Substitutions at the interface of a minibinder with a DUF4145 domain-containing protein

The surface that the binder covers on its target, a DUF4145 domain-containing protein from Gammaproteobacteria, is a largely hydrophobic patch formed by helices and neighbouring loops. Tryptophan, isoleucine, leucine and methionine side chains make up much of it, and glutamates give it an acidic edge. The binder is a 63-residue protein with three helices. All structures and binding outcomes described here are computed, and none is measured.

Target sequence: MPNKSLNFEMLRHKWPEIADLGAMAERYVYNDPETSLVKLRNMVELIVRWIYREERLPQGYRPNLFDLIKDDVFVDLMPKPIHGKLDILRQYGNKAAHGEKCEQKHSVWLLCNDPAVPAQLSGFGIGLRRCFHL

Starting binder sequence: MSRRERRRRRIFRQIREIKRRFGADTEESRREIRALRDSVPYADGDDDEGLTLTDYLIFVLAL

Folding the sequences together gives this model.
């Protein structure tokens, strides 16, 4: 089964579409960072929309991902480090989708929860000196 | 406060305590956090759904 994820496979039993997007992002992380970042942004959108349903959070009319992430009901629910990761993934994925130049280090930094990845390239890529791993 | 929120707060507290005891960025702490993830109590889990996606993200952040 070629679509196994290194970082998100534990999600497959209940959220297979999210696991698939994670696996695709991993496949492209080194050789096509733009595609990887777009897949990560798509994964974030599924995660956020599922959390809204799961936690029964109120929604406005047809919200986009920005609206969902920035709404106080979601901000108050999420620990700040998790919220920050989701928002940064949204921002970098949007940049990649609009054709902005992306570097391999950005996709690696944003995707990596694997201890095999060097510390300066793993974890949250903006402003962080240390990395957190699965 | 919902039952899901209470469970999430308890998981976060347990993760913080593991990091305090074993060091925040050590293999010992990661091993304990994975064990906690794998042992999520059935009484605190949602029998209809198991771990929530929010709970999973807490573990992702911690590891």
């Amino acid at each position: 089964m070629p679509n196994k994820s290194l970082n998100f496979e534990m999600l497959r039993h209940k959220w297979p579409e999210i696991a698939d997007l994670g696996a695709m992002a991993e496949r492209y992380v080194y050789n096509d960072p733009e595609t990887s970042l777009v897949k990560l942004r798509n994964m974030v959108e599924l995660i956020v929309r599922w959390i809204y349903r799961e936690e029964r959070l109120p929604q406005g009319y047809r919200p986009n991902l920005f609206d969902l992430i920035k709404d106080d009901v979601f901000v108050d629910l999420m620990p700040k480090p998790i919220h920050g990761k989701l928002d940064i993934l949204r921002q970098y994925g949007n940049k990649a989708a609009h054709g902005e130049k992306c570097e391999q280090k950005h996709s690696v930094w944003l995707l990596c929860n694997d201890p095999a990845v060097p510390a300066q390239l793993s974890g949250f890529g903006i402003g962080l000196r240390r990395c957190f791993h699965l | 406060m919902s039952r899901r929120e209470r469970r999430r707060r308890r998981i976060f507290r347990q993760i913080r305590e593991i990091k305090r005891r074993f060091g925040a960025d050590t293999e010992e702490s990661r091993r304990e956090i994975r064990a906690l993830r794998d042992s999520v109590p059935y009484a605190d889990g949602d029998d209809d759904e198991g771990l929530t996606l929010t709970d999973y993200l807490i573990f992702v952040l911690a590891l």

In the starting design, helix 3 supplies most of the interface. Its L53 rests against target W15, I47, W50 and I51, its Y56 against target M10 and L11, and its L57 and L61 against target I82. From helix 1, R4 hydrogen-bonds to the backbone of target E54, and R8 forms a salt bridge with target E55. Each trial modifies the current lead, the best design so far, and is compared with it. Residues belong to the binder unless marked as the target's.

1. With the loop substitutions D25A/L63K, the design is predicted to bind worse. In the starting design, D25 grazes target R130 and L63 lies against target L134. The variant cannot be placed reliably on the target, so its contacts are unknown. Lysine may be a poor partner for a nonpolar leucine, but its effect cannot be separated from the loss of the aspartate.

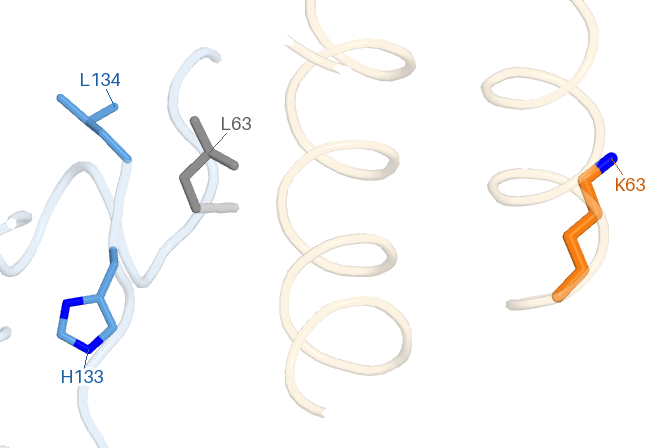
L63K is overlaid on the earlier pose near target H133 and L134, with the old side chain in gray, the new one in orange and target residues in blue. Throughout, dashed lines are the polar contacts of just the one model drawn; a bond that most other predictions lack is treated as absent in the text.

2. R4K/R8D, in helix 1, is also predicted to bind worse. Both arginines originally engage the acidic edge at target E54 and E55, and no dependable pose emerges without them. Lysine keeps the charge at position 4 but offers fewer hydrogen-bond donors, while aspartate reverses the charge at position 8. Repulsion from target E55 is a plausible contributor.

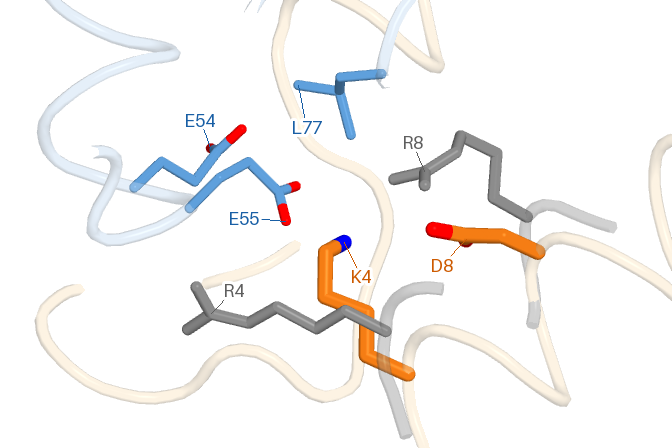
R4K/R8D is superposed on the earlier pose beside target E54, E55 and L77.

3. Introducing R30Q/R34L into helix 2 leaves predicted binding about the same. R30 has no persistent contact, whereas Q30, in a shifted pose, touches and hydrogen-bonds to target R129. L34 loses the slight contact of R34 with target L134. The new hydrogen bond brings no evident net benefit, and the starting design remains the current lead.

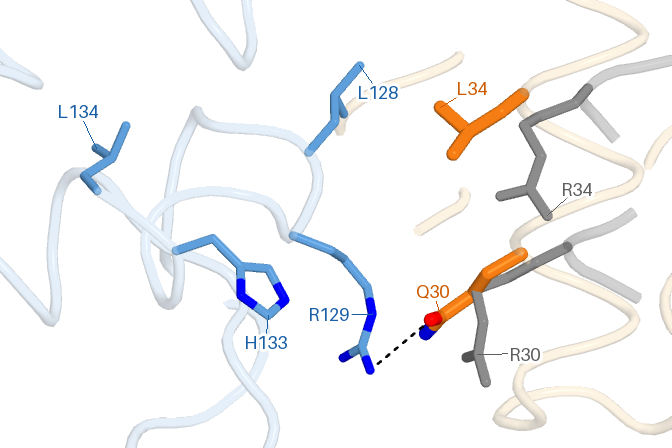
R30Q/R34L is shown with target L128, R129, H133 and L134.

4. The helix 3 variant V60T is predicted to bind about as well as the current lead and is not kept. Threonine replaces one methyl group of valine with a hydroxyl, and the contact with target L134 disappears. As the pose shifts, L57 reaches target I47, and L61 trades target P81 for packing and a backbone hydrogen bond with target K85. These gains may offset the losses.

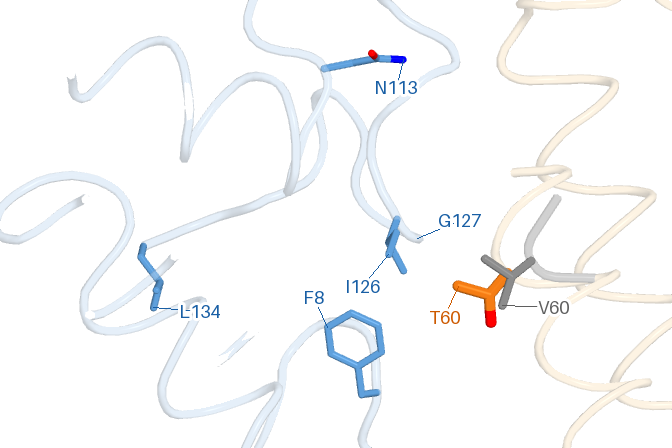
V60T is shown among target F8, N113, I126, G127 and L134.

5. Combining substitutions in helices 1 and 3, R8Y/Y56I is predicted to bind worse. It removes both the charge that pairs with target E55 and the aromatic ring that covers target M10 and L11. Either loss could matter, and the variant's placement is too uncertain to show what the new side chains do.

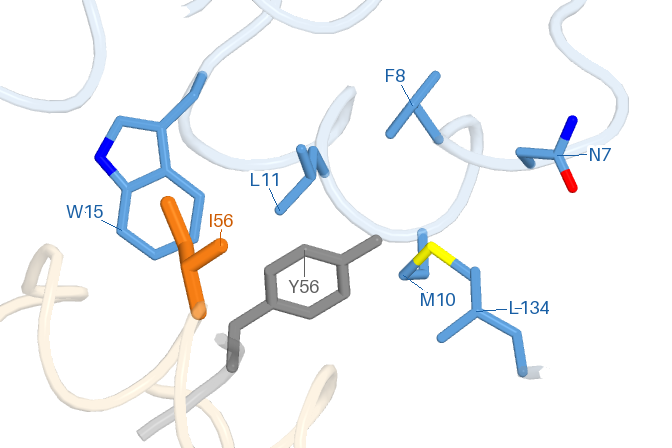
Y56I is overlaid on the earlier pose near target F8, M10, L11 and W15.

6. When helix 3 carries Y56F/L61R, the design is predicted to bind worse, again without a reliable pose. Phenylalanine preserves the ring that meets target M10 and L11 but lacks the hydroxyl. Arginine puts a charge where leucine rests on target P81 and I82, which seems the more disruptive change, although the pair does not isolate it.

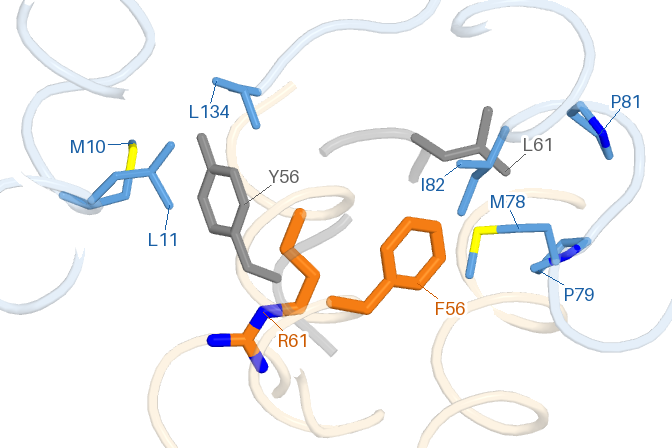
Y56F/L61R is superposed on the earlier pose with target M10, L11, P81 and I82.

7. T54I, in helix 3, is predicted to bind far better and becomes the current lead. Threonine hydrogen-bonds to target E55 and touches target M78. Isoleucine gives up that bond but fits against target I51, E55, L77, M78 and P79. The pose shifts, bringing R4 against target E55, F12 against target P79 and Y56 against target H13, while L61 leaves target P81. The likely explanation is that this mostly nonpolar recess gains more from a larger hydrocarbon side chain than from a hydroxyl, which is costly to remove from water.

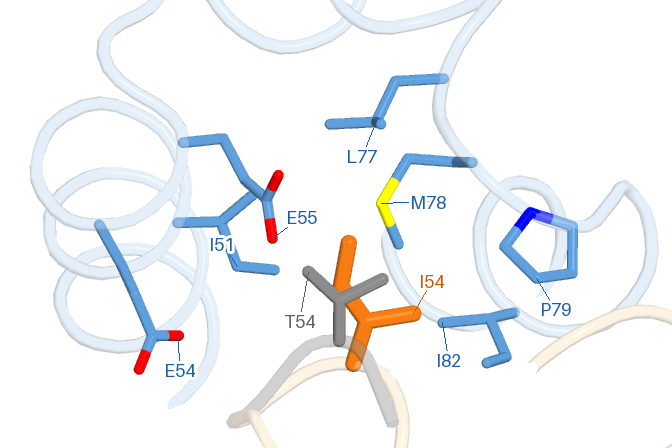
T54I is shown with target I51, E55, L77, M78 and P79.

8. Adding I33V/R34Y in helix 2 gives a design that is predicted to bind better, and both substitutions are carried forward. Neither position has a stable contact in the preceding lead. Now Y34 lies against target M10 and V33 brushes it. In the altered pose, F59 also meets target M10, D44 hydrogen-bonds to target H13, and the L61 backbone bonds to target K85, while R4 loses its bond to the target E54 backbone and its packing against target E55. Aromatic rings pair well with methionine, which suggests a role for Y34, but V33 may share the credit.

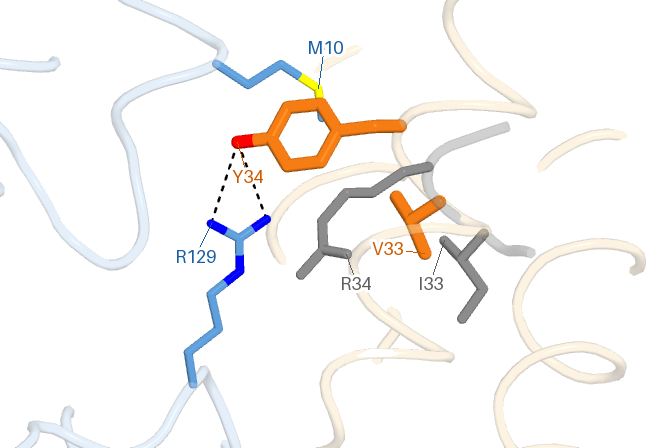
I33V/R34Y is shown with target M10 and R129.

9. R4M/R37K, spanning helices 1 and 2, is predicted to bind worse. In the current lead R4 forms a salt bridge with target E55, whereas the uncharged M4 finds no lasting partner. K37 keeps the contact that R37 makes with target M10, and the bond from D44 to target H13 is lost. The missing salt bridge is a reasonable explanation, though a cost from K37 cannot be excluded.

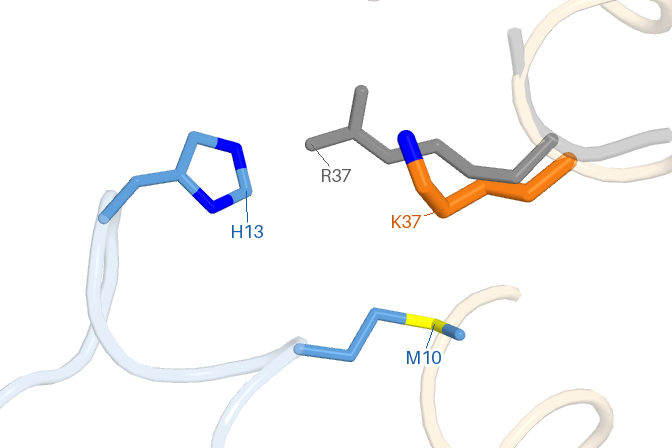
R37K is shown beside target M10 and H13.

10. The helix 2 substitution E28A makes no appreciable difference to predicted binding and is set aside. Neither glutamate nor alanine holds a contact with the target here. Elsewhere, R30 approaches the like charge of target R130 and D44 loses its bond to target H13, apparently at little cost.

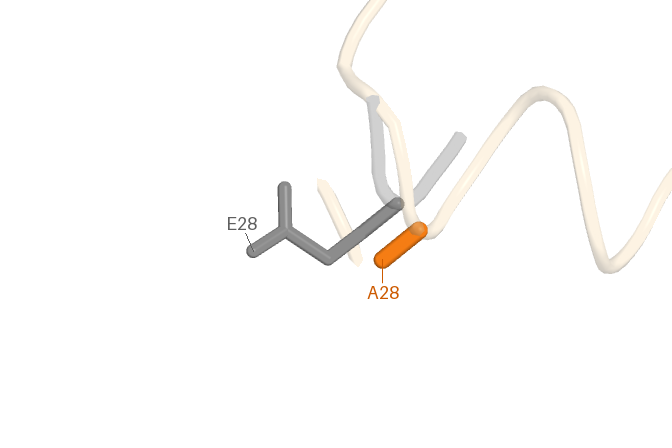
E28A is shown with no target residue near enough to be drawn.

11. With R8H in helix 1, the design is predicted to bind far worse. Histidine is shorter than arginine and mostly neutral, and in place of the salt bridge to target E55 it only grazes target P79. The binder shifts: T52 and the L53 backbone let go of target E54, and D44 of target H13. Contacts gained by I54 with target P79 and by L57 with target I82 do not compensate. Arginine may therefore help seat this design along the acidic edge.

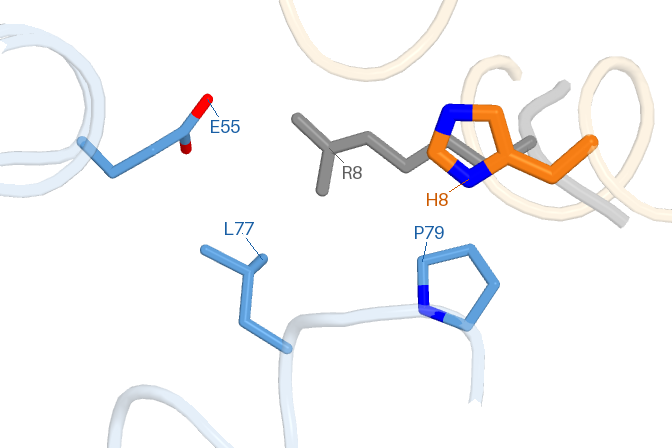
R8H is shown with target E55, L77 and P79.

12. D25K/P41E, which alters a loop and helix 2, is predicted to bind better and becomes the current lead. D25 touches target R129 and hydrogen-bonds to the backbone of target R130, whereas K25 rests against target N113. E41, like P41, has no steady contact, although replacing proline could stabilize the helix. I54 gains contact with target P79 and L57 with target I82, while R8, D44 and T52 lose their interactions with target E55, H13 and E54, respectively. Neither substitution can be credited alone, and the improvement suggests that the R8 salt bridge itself is dispensable in this design.

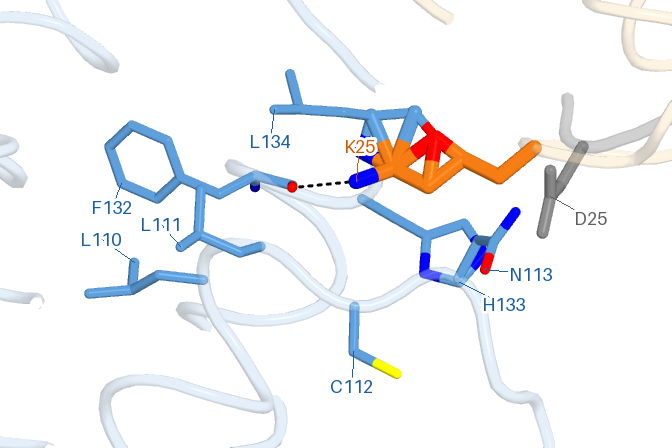
D25K is shown near target L111, C112, N113 and H133.

13. After R30K/R37M in helix 2, the design is predicted to bind worse. In the current lead, R30 lies against target L6 and hydrogen-bonds to its backbone and to target N7, whereas K30 merely brushes target H133. M37 preserves the contact with target M10, but F59 loses it, I54 leaves target P79, and Y56 loses a hydrogen bond to target H13. R8 and I54 regain target E55 without rescuing the outcome. Lysine probably cannot reproduce the bonding of arginine's branched guanidinium group, though M37 may also contribute.

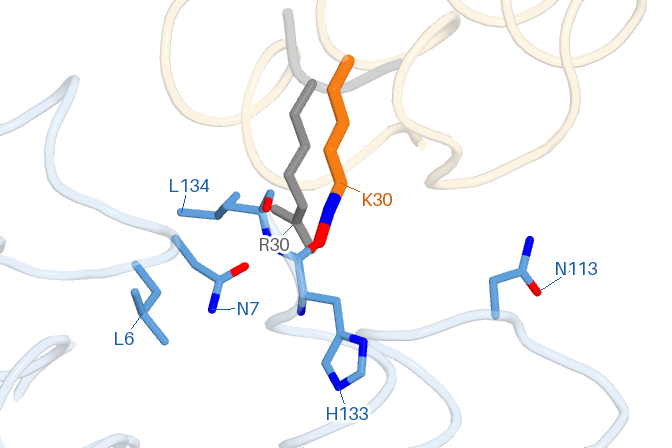
R30K is shown with target L6, N7, N113 and H133.

14. Predicted binding is essentially unchanged by F12L/V60T, in helices 1 and 3, and the pair is not adopted. F12 spans target P79, P81 and I82, of which L12 retains only P79. Likewise, V60 touches target F8 and L11, of which T60 retains only F8. Y56 also loses its contact with target L11 and its bond to target H13. The contacts do not explain why these losses are tolerated.

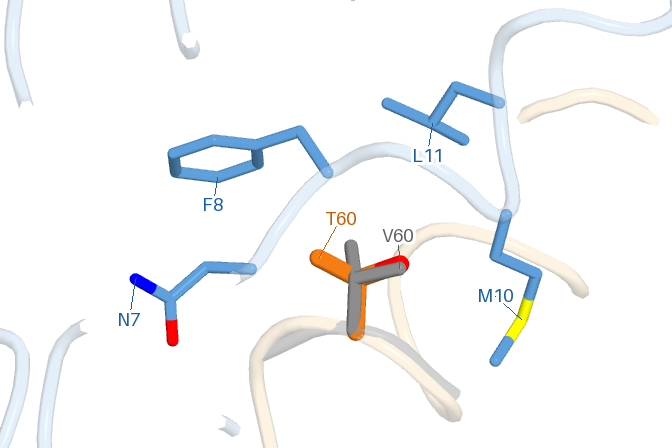
V60T is shown beside target N7, F8, M10 and L11.

15. F12L/E27P, in helices 1 and 2, is predicted to bind much like the current lead, which stays in place. L12 again reaches only target P79, and neither residue at position 27 has a lasting contact. R8 and I54 recover target E55 and T52 recovers target E54, while Y56 loses its bond to target H13. This second neutral result with leucine suggests that position 12 does not require an aromatic ring.

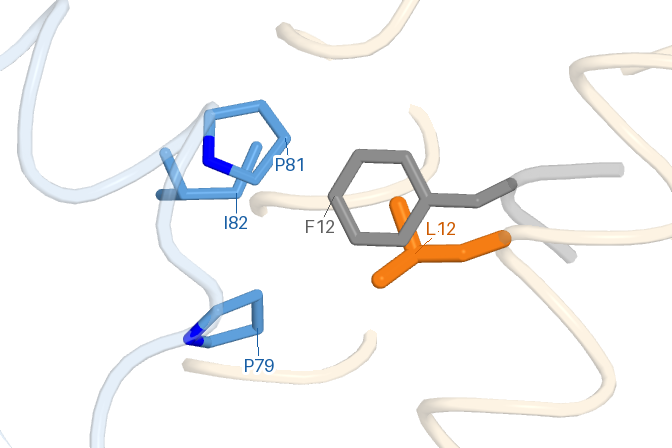
F12L is shown with target P79, P81 and I82.

16. The loop variant K25R is predicted to bind far worse. Arginine keeps both the positive charge and the contact with target N113. F12 loses target I82, while R8, T52 and I54 regain their interactions with the acidic edge. The bulkier guanidinium group may fit this site poorly, but the contacts do not account for so large a decline.

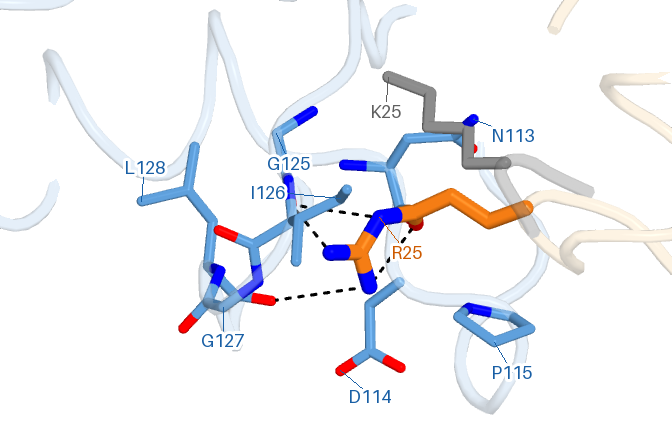
K25R is shown among target N113, D114, P115, I126 and L128.

The best design overall is the one from trial 12. It carries D25K/I33V/R34Y/P41E/T54I, has a confidently modelled interface, and is predicted to bind far better than the starting design.

Final binder sequence: MSRRERRRRRIFRQIREIKRRFGAKTEESRREVYALRDSVEYADGDDDEGLTLIDYLIFVLAL

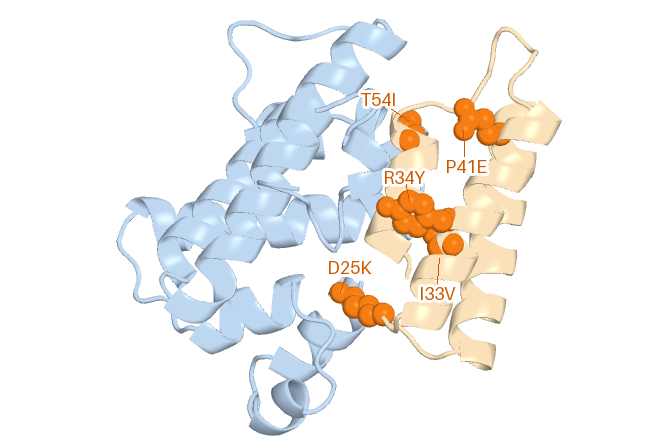
The final complex is shown with the target in pale blue, the binder in pale orange and the side chains that differ from the start as orange spheres.

The predictions favor a binder that presents a continuous hydrophobic face on helix 3. L53 and L57 cover the region around target I47, I58 and L61 meet target I82, and Y56 lies across target M10, L11, H13 and W15. The clearest gain comes at position 54, where isoleucine suits the recess by target I51, L77, M78 and P79 far better than threonine. Target M10 offers a further nonpolar anchor, surrounded by Y34, R37, Y56 and F59, with Y34 favored in combination with V33.

Around this core, the predictions favor particular basic side chains: arginine at positions 4 and 8 near target E55, arginine at position 30 beside target L6 and N7, and lysine at position 25, introduced together with E41, beside target N113. Positive charge alone appears insufficient. The substitutions most clearly to avoid are R8H and K25R, while paired trials also caution against replacing R4, R30, R37 or Y56 and against placing charges at positions 61 and 63. Positions 12, 27, 28 and 60 tolerate the alternatives tried, but show no predicted benefit from them.